Reshaping a minibinder against an NmrA family protein

An arginine stood on a loop at one side of the binding site, held by two acidic side chains of the binder at once. It belonged to our target, an NmrA family protein from Actinomycetes, and the binder was a helical miniprotein of 75 residues. All the structures and binding effects described here were computed, and none was measured in a laboratory.

The target sequence: MSAFPKIFVAGATGLLGGQIVKALLDRGAPVRALVRPGADEEKKRSLTALGSDRLELVEGDITDPAERLAEAVGDATTVISAVQGGPDVIVDGQANLLRAAEKAGARRFIPSDFAFDLTKLDDGDNFMIDWRRQAAAARAGSPLDVISVLNGAFYEVMTGFMGLIDWEQGTLSHWGDPDQPLDLTSVADTAAYTAAVALDPAATGTLRFAGEVMSMRQFHDAVQRGSGRTLELRHLGTSDDLRAEIARQAAVAQNPFDYVALQYQWCMVSGKAKFDRLDNERYPDVTPVSMTDFVRATSPAH

The starting binder: MNEKFKEFLEELREIKKKFVFKSYAEIEDFADKLEKLFKEFLKENKVDEEKARYFAHQFQNELMKFKIESLFDEK

In silico complex, binder last:
Amino acid sequence: MSAFPKIFVAGATGLLGGQIVKALLDRGAPVRALVRPGADEEKKRSLTALGSDRLELVEGDITDPAERLAEAVGDATTVISAVQGGPDVIVDGQANLLRAAEKAGARRFIPSDFAFDLTKLDDGDNFMIDWRRQAAAARAGSPLDVISVLNGAFYEVMTGFMGLIDWEQGTLSHWGDPDQPLDLTSVADTAAYTAAVALDPAATGTLRFAGEVMSMRQFHDAVQRGSGRTLELRHLGTSDDLRAEIARQAAVAQNPFDYVALQYQWCMVSGKAKFDRLDNERYPDVTPVSMTDFVRATSPAH
Amino acid sequence: MNEKFKEFLEELREIKKKFVFKSYAEIEDFADKLEKLFKEFLKENKVDEEKARYFAHQFQNELMKFKIESLFDEK
Repeated sequence: MSAFPKIFVAGATGLLGGQIVKALLDRGAPVRALVRPGADEEKKRSLTALGSDRLELVEGDITDPAERLAEAVGDATTVISAVQGGPDVIVDGQANLLRAAEKAGARRFIPSDFAFDLTKLDDGDNFMIDWRRQAAAARAGSPLDVISVLNGAFYEVMTGFMGLIDWEQGTLSHWGDPDQPLDLTSVADTAAYTAAVALDPAATGTLRFAGEVMSMRQFHDAVQRGSGRTLELRHLGTSDDLRAEIARQAAVAQNPFDYVALQYQWCMVSGKAKFDRLDNERYPDVTPVSMTDFVRATSPAH
Repeated sequence: MNEKFKEFLEELREIKKKFVFKSYAEIEDFADKLEKLFKEFLKENKVDEEKARYFAHQFQNELMKFKIESLFDEK
């Protein structure tokens, strides 16, 4: 019998959710992981291959009727949402999961907020963060203790999705003040911190964690050290210039994907979403990987 | 090998163009199929562990782009 109360995880087959499940099991917690009926068998096998008697897979979807989803939540005391998607998942699906958690008698809810400080942003700053802000508004009356975990920007996003690095041209391009501090964390360390929060019955409110706080100048240096490559640091304009560029692209965009990465960068380089304080010391056993080491493991060898 | 990987990624982008997704669940199911194709690519080309880690990072970036872009596909 585990010394820990049972933890329910939605989004368990996703990049972050799977690592949260692993981190919880590594700490000895019993986990009930929600998997969709049509979910990939290899991903289900990857979860069961973690080799823990404490892991139970339950079939269901966060869009299932709340009463059925409550049966999947069962006796779990903490419900973690690590879901990804559009507003149907982030807003409606999480509201449904929260209702299911309430019906099941859970006490704590960790929503899929996992971002920079979205509490400091306004509608329109980032349309995907707007969905998370809508989800937060929808849960305001819940009797559950909602614990929001904020991690800044993922190392994976900084080194990929944002499009900052062009390995062929040998450039790293950014907007805004190159000395603006940014809160950055790997997906794996975000999962490790989340597991620590989930297993801490005293955890409440909004907890802010950063694997490293670094500027674009420091990020550029870490990328060069980790990759062994020399990259030209290119400053594209101020954060105000970036805001204007986002507006120009949004006015003609056929797909919001065309400018969403710029919106993420603006939230960071403007300083608007910067953490005012860090809660790293709450769980000192969570030891984040450095950006340099992360880049060394994931960058082109040639 | 880097050229083979680039060609693999371009083939995936072309395959994606043939589909319209009506829910995030469909996007996830398709993403799972792309991951299987990537694993087959690594196996068929006998990619060593170090290069596989590099390719996996690049593939996950492409998968993230695919998932986000697909949220806004024309219906």

That arginine was the target's R36, and its partners were E28 and D29 on the binder's second helix. The binder's third helix lay along a greasier surface that included target residues F127, M128, W131, F161 and F257. Each candidate was made from the running best, initially this starting design, and compared with it.

The first candidate carried E69K, on the third helix, and its predicted binding outlook was neutral. Glutamate and lysine both rested against the target's F257 and made a backbone hydrogen bond to its N255, contacts that presumably cared little about charge. The binder's D73 gained a hydrogen bond to N255, but the replacement was not kept.

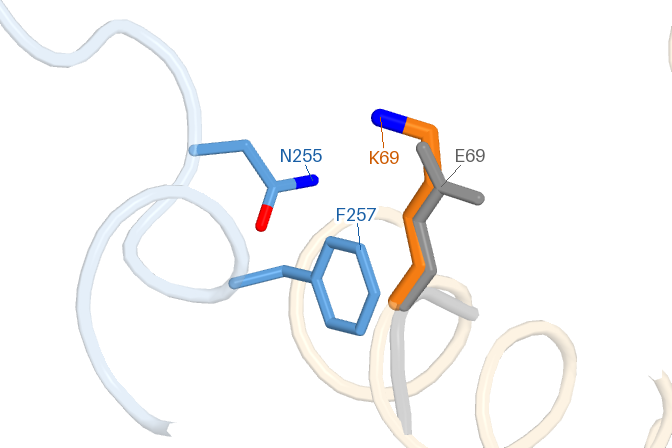
E69K beside target N255 and F257, with the old side chain in gray, the new one in orange and target residues in blue. These views use one predicted model apiece and draw its polar contacts as dashes; the discussion ignores those that don't recur across predictions.

The E28Q form, altered on the second helix, was predicted to grip the target less tightly. Glutamate had formed a salt bridge with the target's R36, whereas glutamine only grazed R36 and K43. The two side chains are nearly the same size, so the missing charge was the likely cause.

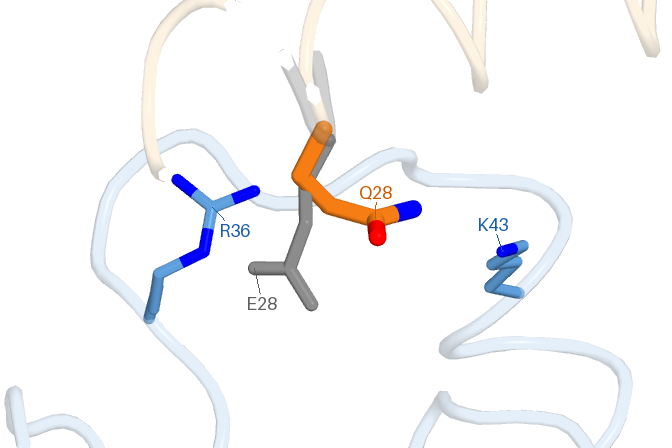
E28Q with target R36 and K43.

For K51L, on the third helix, the predicted outcome was no real change in affinity. Neither lysine nor leucine made lasting contact with the target, and the starting design stayed in place.

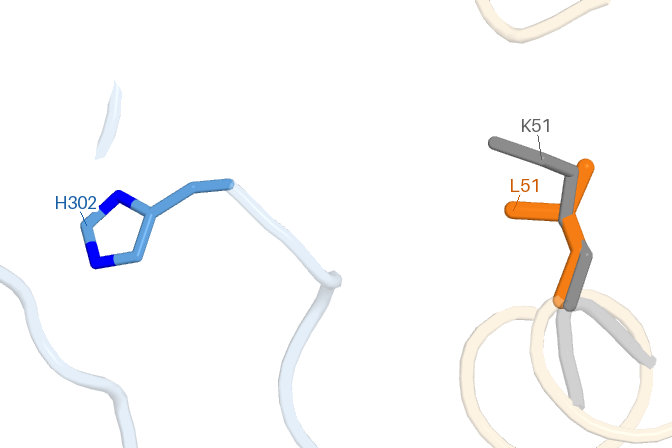
K51L with target H302.

Next came A25E, on the second helix, with a strongly negative computed outlook for binding. The small alanine had sat against the target's R36. Glutamate made its own salt bridge to that arginine, but came close to the like charge of target D61, and the binder's E28 lost its bridge. Farther off, binder L71 lost contact with target G86 and W131, although binder F72 picked up target F257. The new salt bridge apparently cost more than it brought.

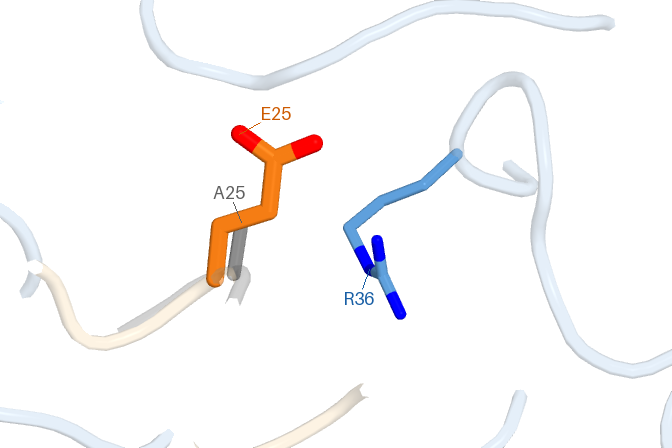
A25E with target R36.

With I68E, on the third helix, the modelled grip weakened. Isoleucine had nestled among the target's M128, F161 and F257. Glutamate touched the same residues, and binder F72 gained a contact with target N255. Yet a charge among oily side chains gives up water without finding a partner, which probably explained the loss.

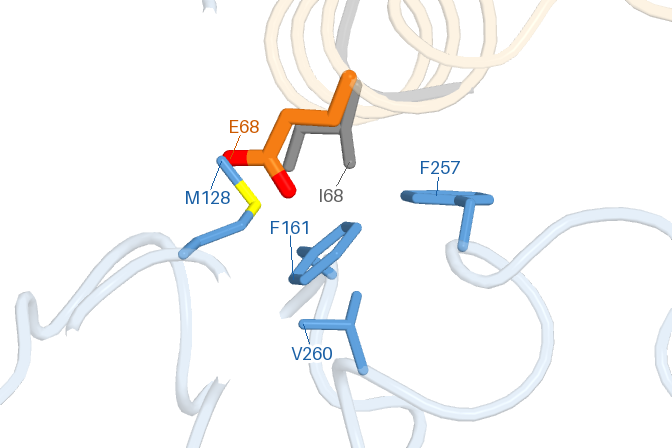
I68E among target M128, F161, F257 and V260.

A candidate combining K6E, D32N and L71A, one on each helix, gave a large predicted loss of affinity. Previously, binder K6 had paired with target E168, D32 had paired with target K43 while lying near the like-charged D40, and L71 had covered target G85, G86 and W131. The altered binder could not be placed reliably on the target. Lost charge pairs and a smaller hydrophobic side chain were plausible causes, but their shares could not be separated.

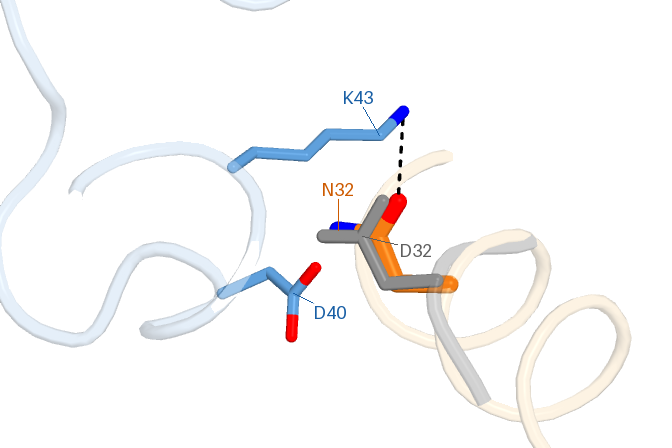
D32N with target D40 and K43.

For E28D and D29Q on the second helix, together with F72S on the third, the predicted outlook was negative. Aspartate kept the bridge to target R36, while glutamine gave it up and merely brushed target P37. Serine hydrogen-bonded to target N255 and touched F257, but left behind the phenylalanine's partners F127, W131 and P256. Among other shifts, binder K36 and K65 lost their contacts, and binder E74 approached the like-charged target D88. No single replacement could be blamed.

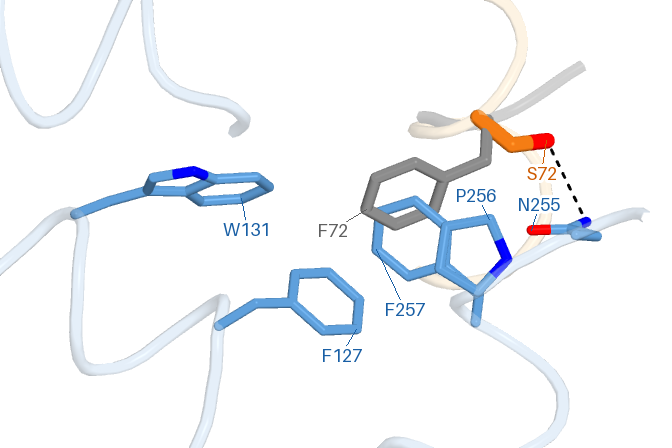
F72S with target F127, W131, N255, P256 and F257.

The form carrying N2L on the first helix, with A56N and Q58E on the third, was expected to hold the target more tightly. None of these positions touched the target steadily, before or after. Binder H57 gained packing against target T159, and F72 against target N255, so a subtle resettling was possible, but the contacts did not really explain the gain. All three replacements went forward in the new running best.

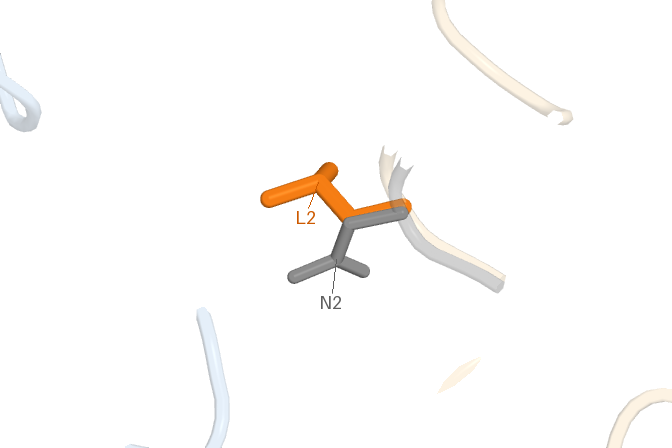
N2L, with no target residue near enough to draw.

For F66I, on the third helix, the prediction was essentially unchanged affinity. Neither side chain engaged the target, although both neighbours in sequence lay along the same binding helix. The phenylalanine stayed.

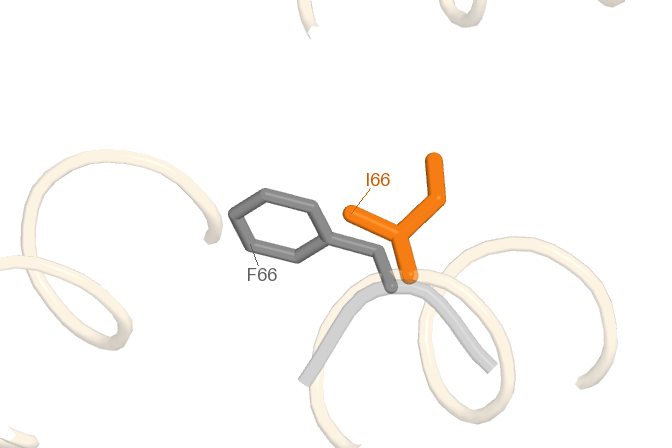
F66I, with no target residue within drawing range.

N61A, also on the third helix, had a positive predicted binding outlook. In the running best, asparagine had lain against target G160 and hydrogen-bonded to the backbone of F161. Alanine kept only the contact with G160. Why might losing a hydrogen bond help? Alanine favors a helix, fits closely over a glycine and has no amide to strip of water, and any of these might have outweighed the bond. N61A joined the running best.

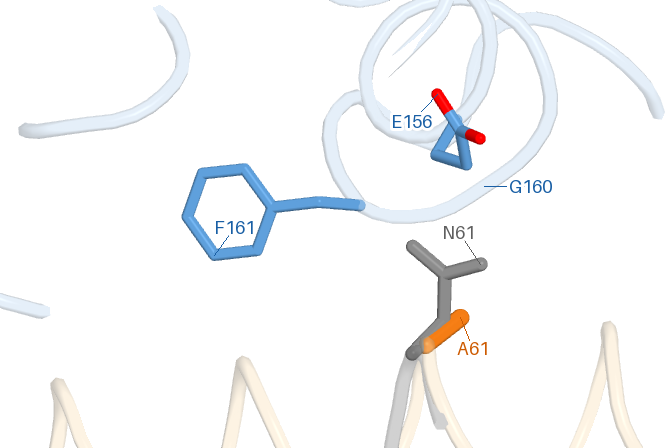
N61A with target E156, G160 and F161.

The E10K form was modelled as gripping about as tightly as the running best. This first-helix position had no persistent target partner with either charge, and the replacement was left behind.

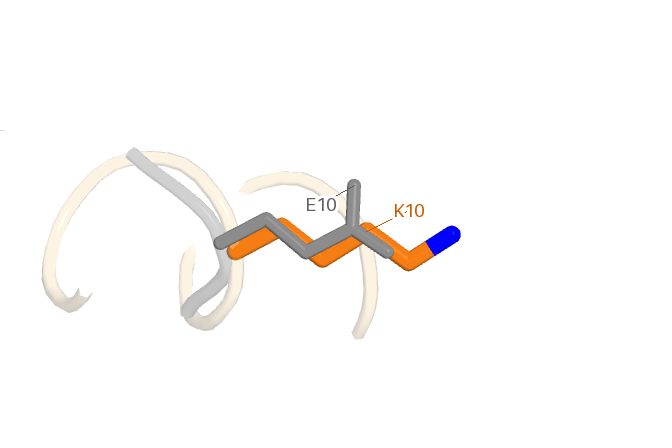
E10K, with no target residue close enough to show.

For F19N, in a binder loop, the computed affinity hardly moved. Neither the aromatic ring nor the small amide held any regular contact with the target, and the running best stood.

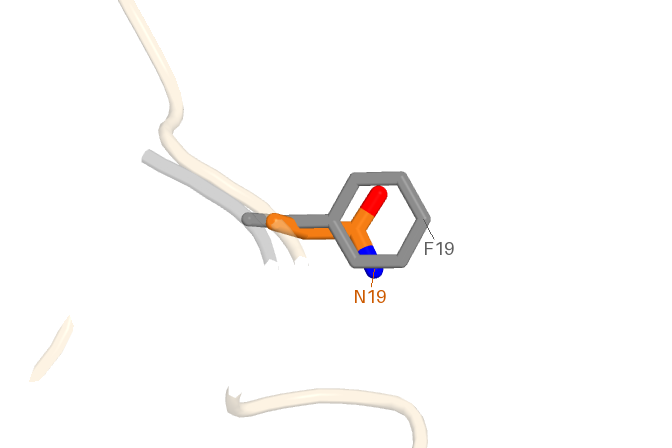
F19N, with no target residue near enough to appear.

Y54V, K65I and L71S came together on the third helix, and their predicted outlook was strongly negative. The tyrosine had leaned on target S299 and P300, the lysine on F161 and F257, and the leucine on G85, G86 and W131. No dependable arrangement of the complex emerged afterwards. Both candidates that shrank L71 ended this way, which suggested that it mattered, though it was never changed alone.

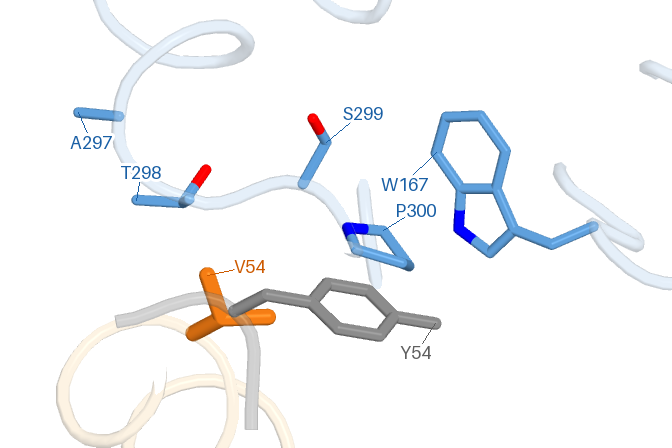
Y54V with target W167, A297, T298, S299 and P300.

The form with K6G, E28V and K65R, spread over the three helices, was predicted to hold less tightly. Glycine lost the salt bridge to target E168, valine lost the one to R36, and arginine retained target F257 but not F161. The binder also sat differently. The loss agreed with the earlier E28Q result, although the three effects could not be untangled.

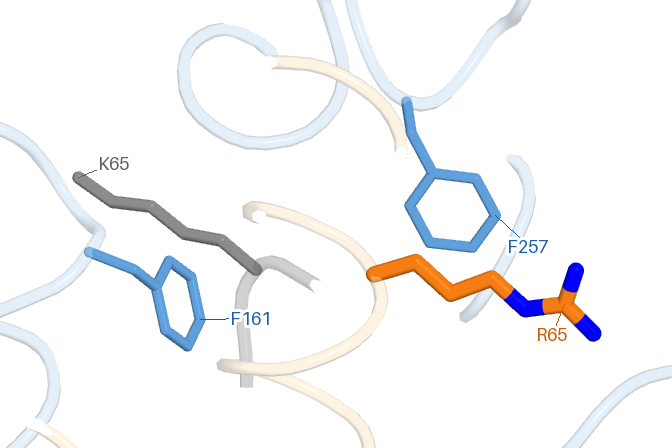
K65R with target F161 and F257.

The best design overall therefore carried N2L, A56N, Q58E and N61A. It was predicted to bind far better than the start, with a confidently modelled interface.

Its sequence: MLEKFKEFLEELREIKKKFVFKSYAEIEDFADKLEKLFKEFLKENKVDEEKARYFNHEFQAELMKFKIESLFDEK

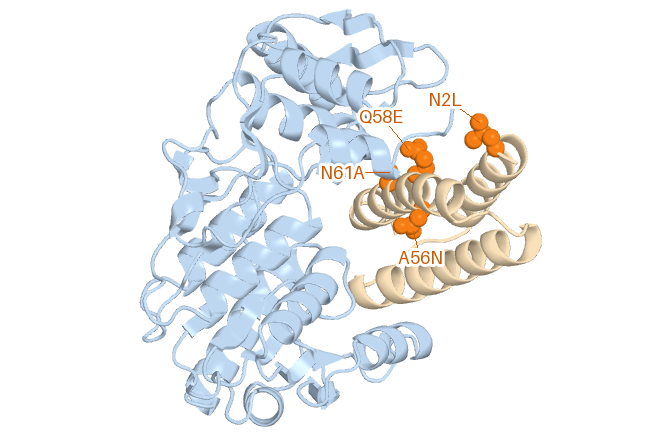
The final complex, with the target in pale blue, the binder in pale orange and side chains that differ from the start as orange spheres.

So what did this target want from a binder? On the polar side, the predictions favored an acid at binder position 28, facing target R36, with small A25 beside it. The best design also kept binder D29 paired with R36, D32 and E35 with target K43, K39 with target E42, and K6 with target E168, though none of these was tested alone.

Along the third helix, they favored alanine over asparagine at 61, against target G160, and a hydrophobic side chain at 68. Bulky, nonpolar L71 and F72 appeared important too, on the evidence of combined replacements, while Y54, H57, M64 and K65 completed that face. The predictions argued against neutralizing position 28, crowding another acid in at 25, putting an acid at 68, or trimming the hydrophobic residues that met the target's W131.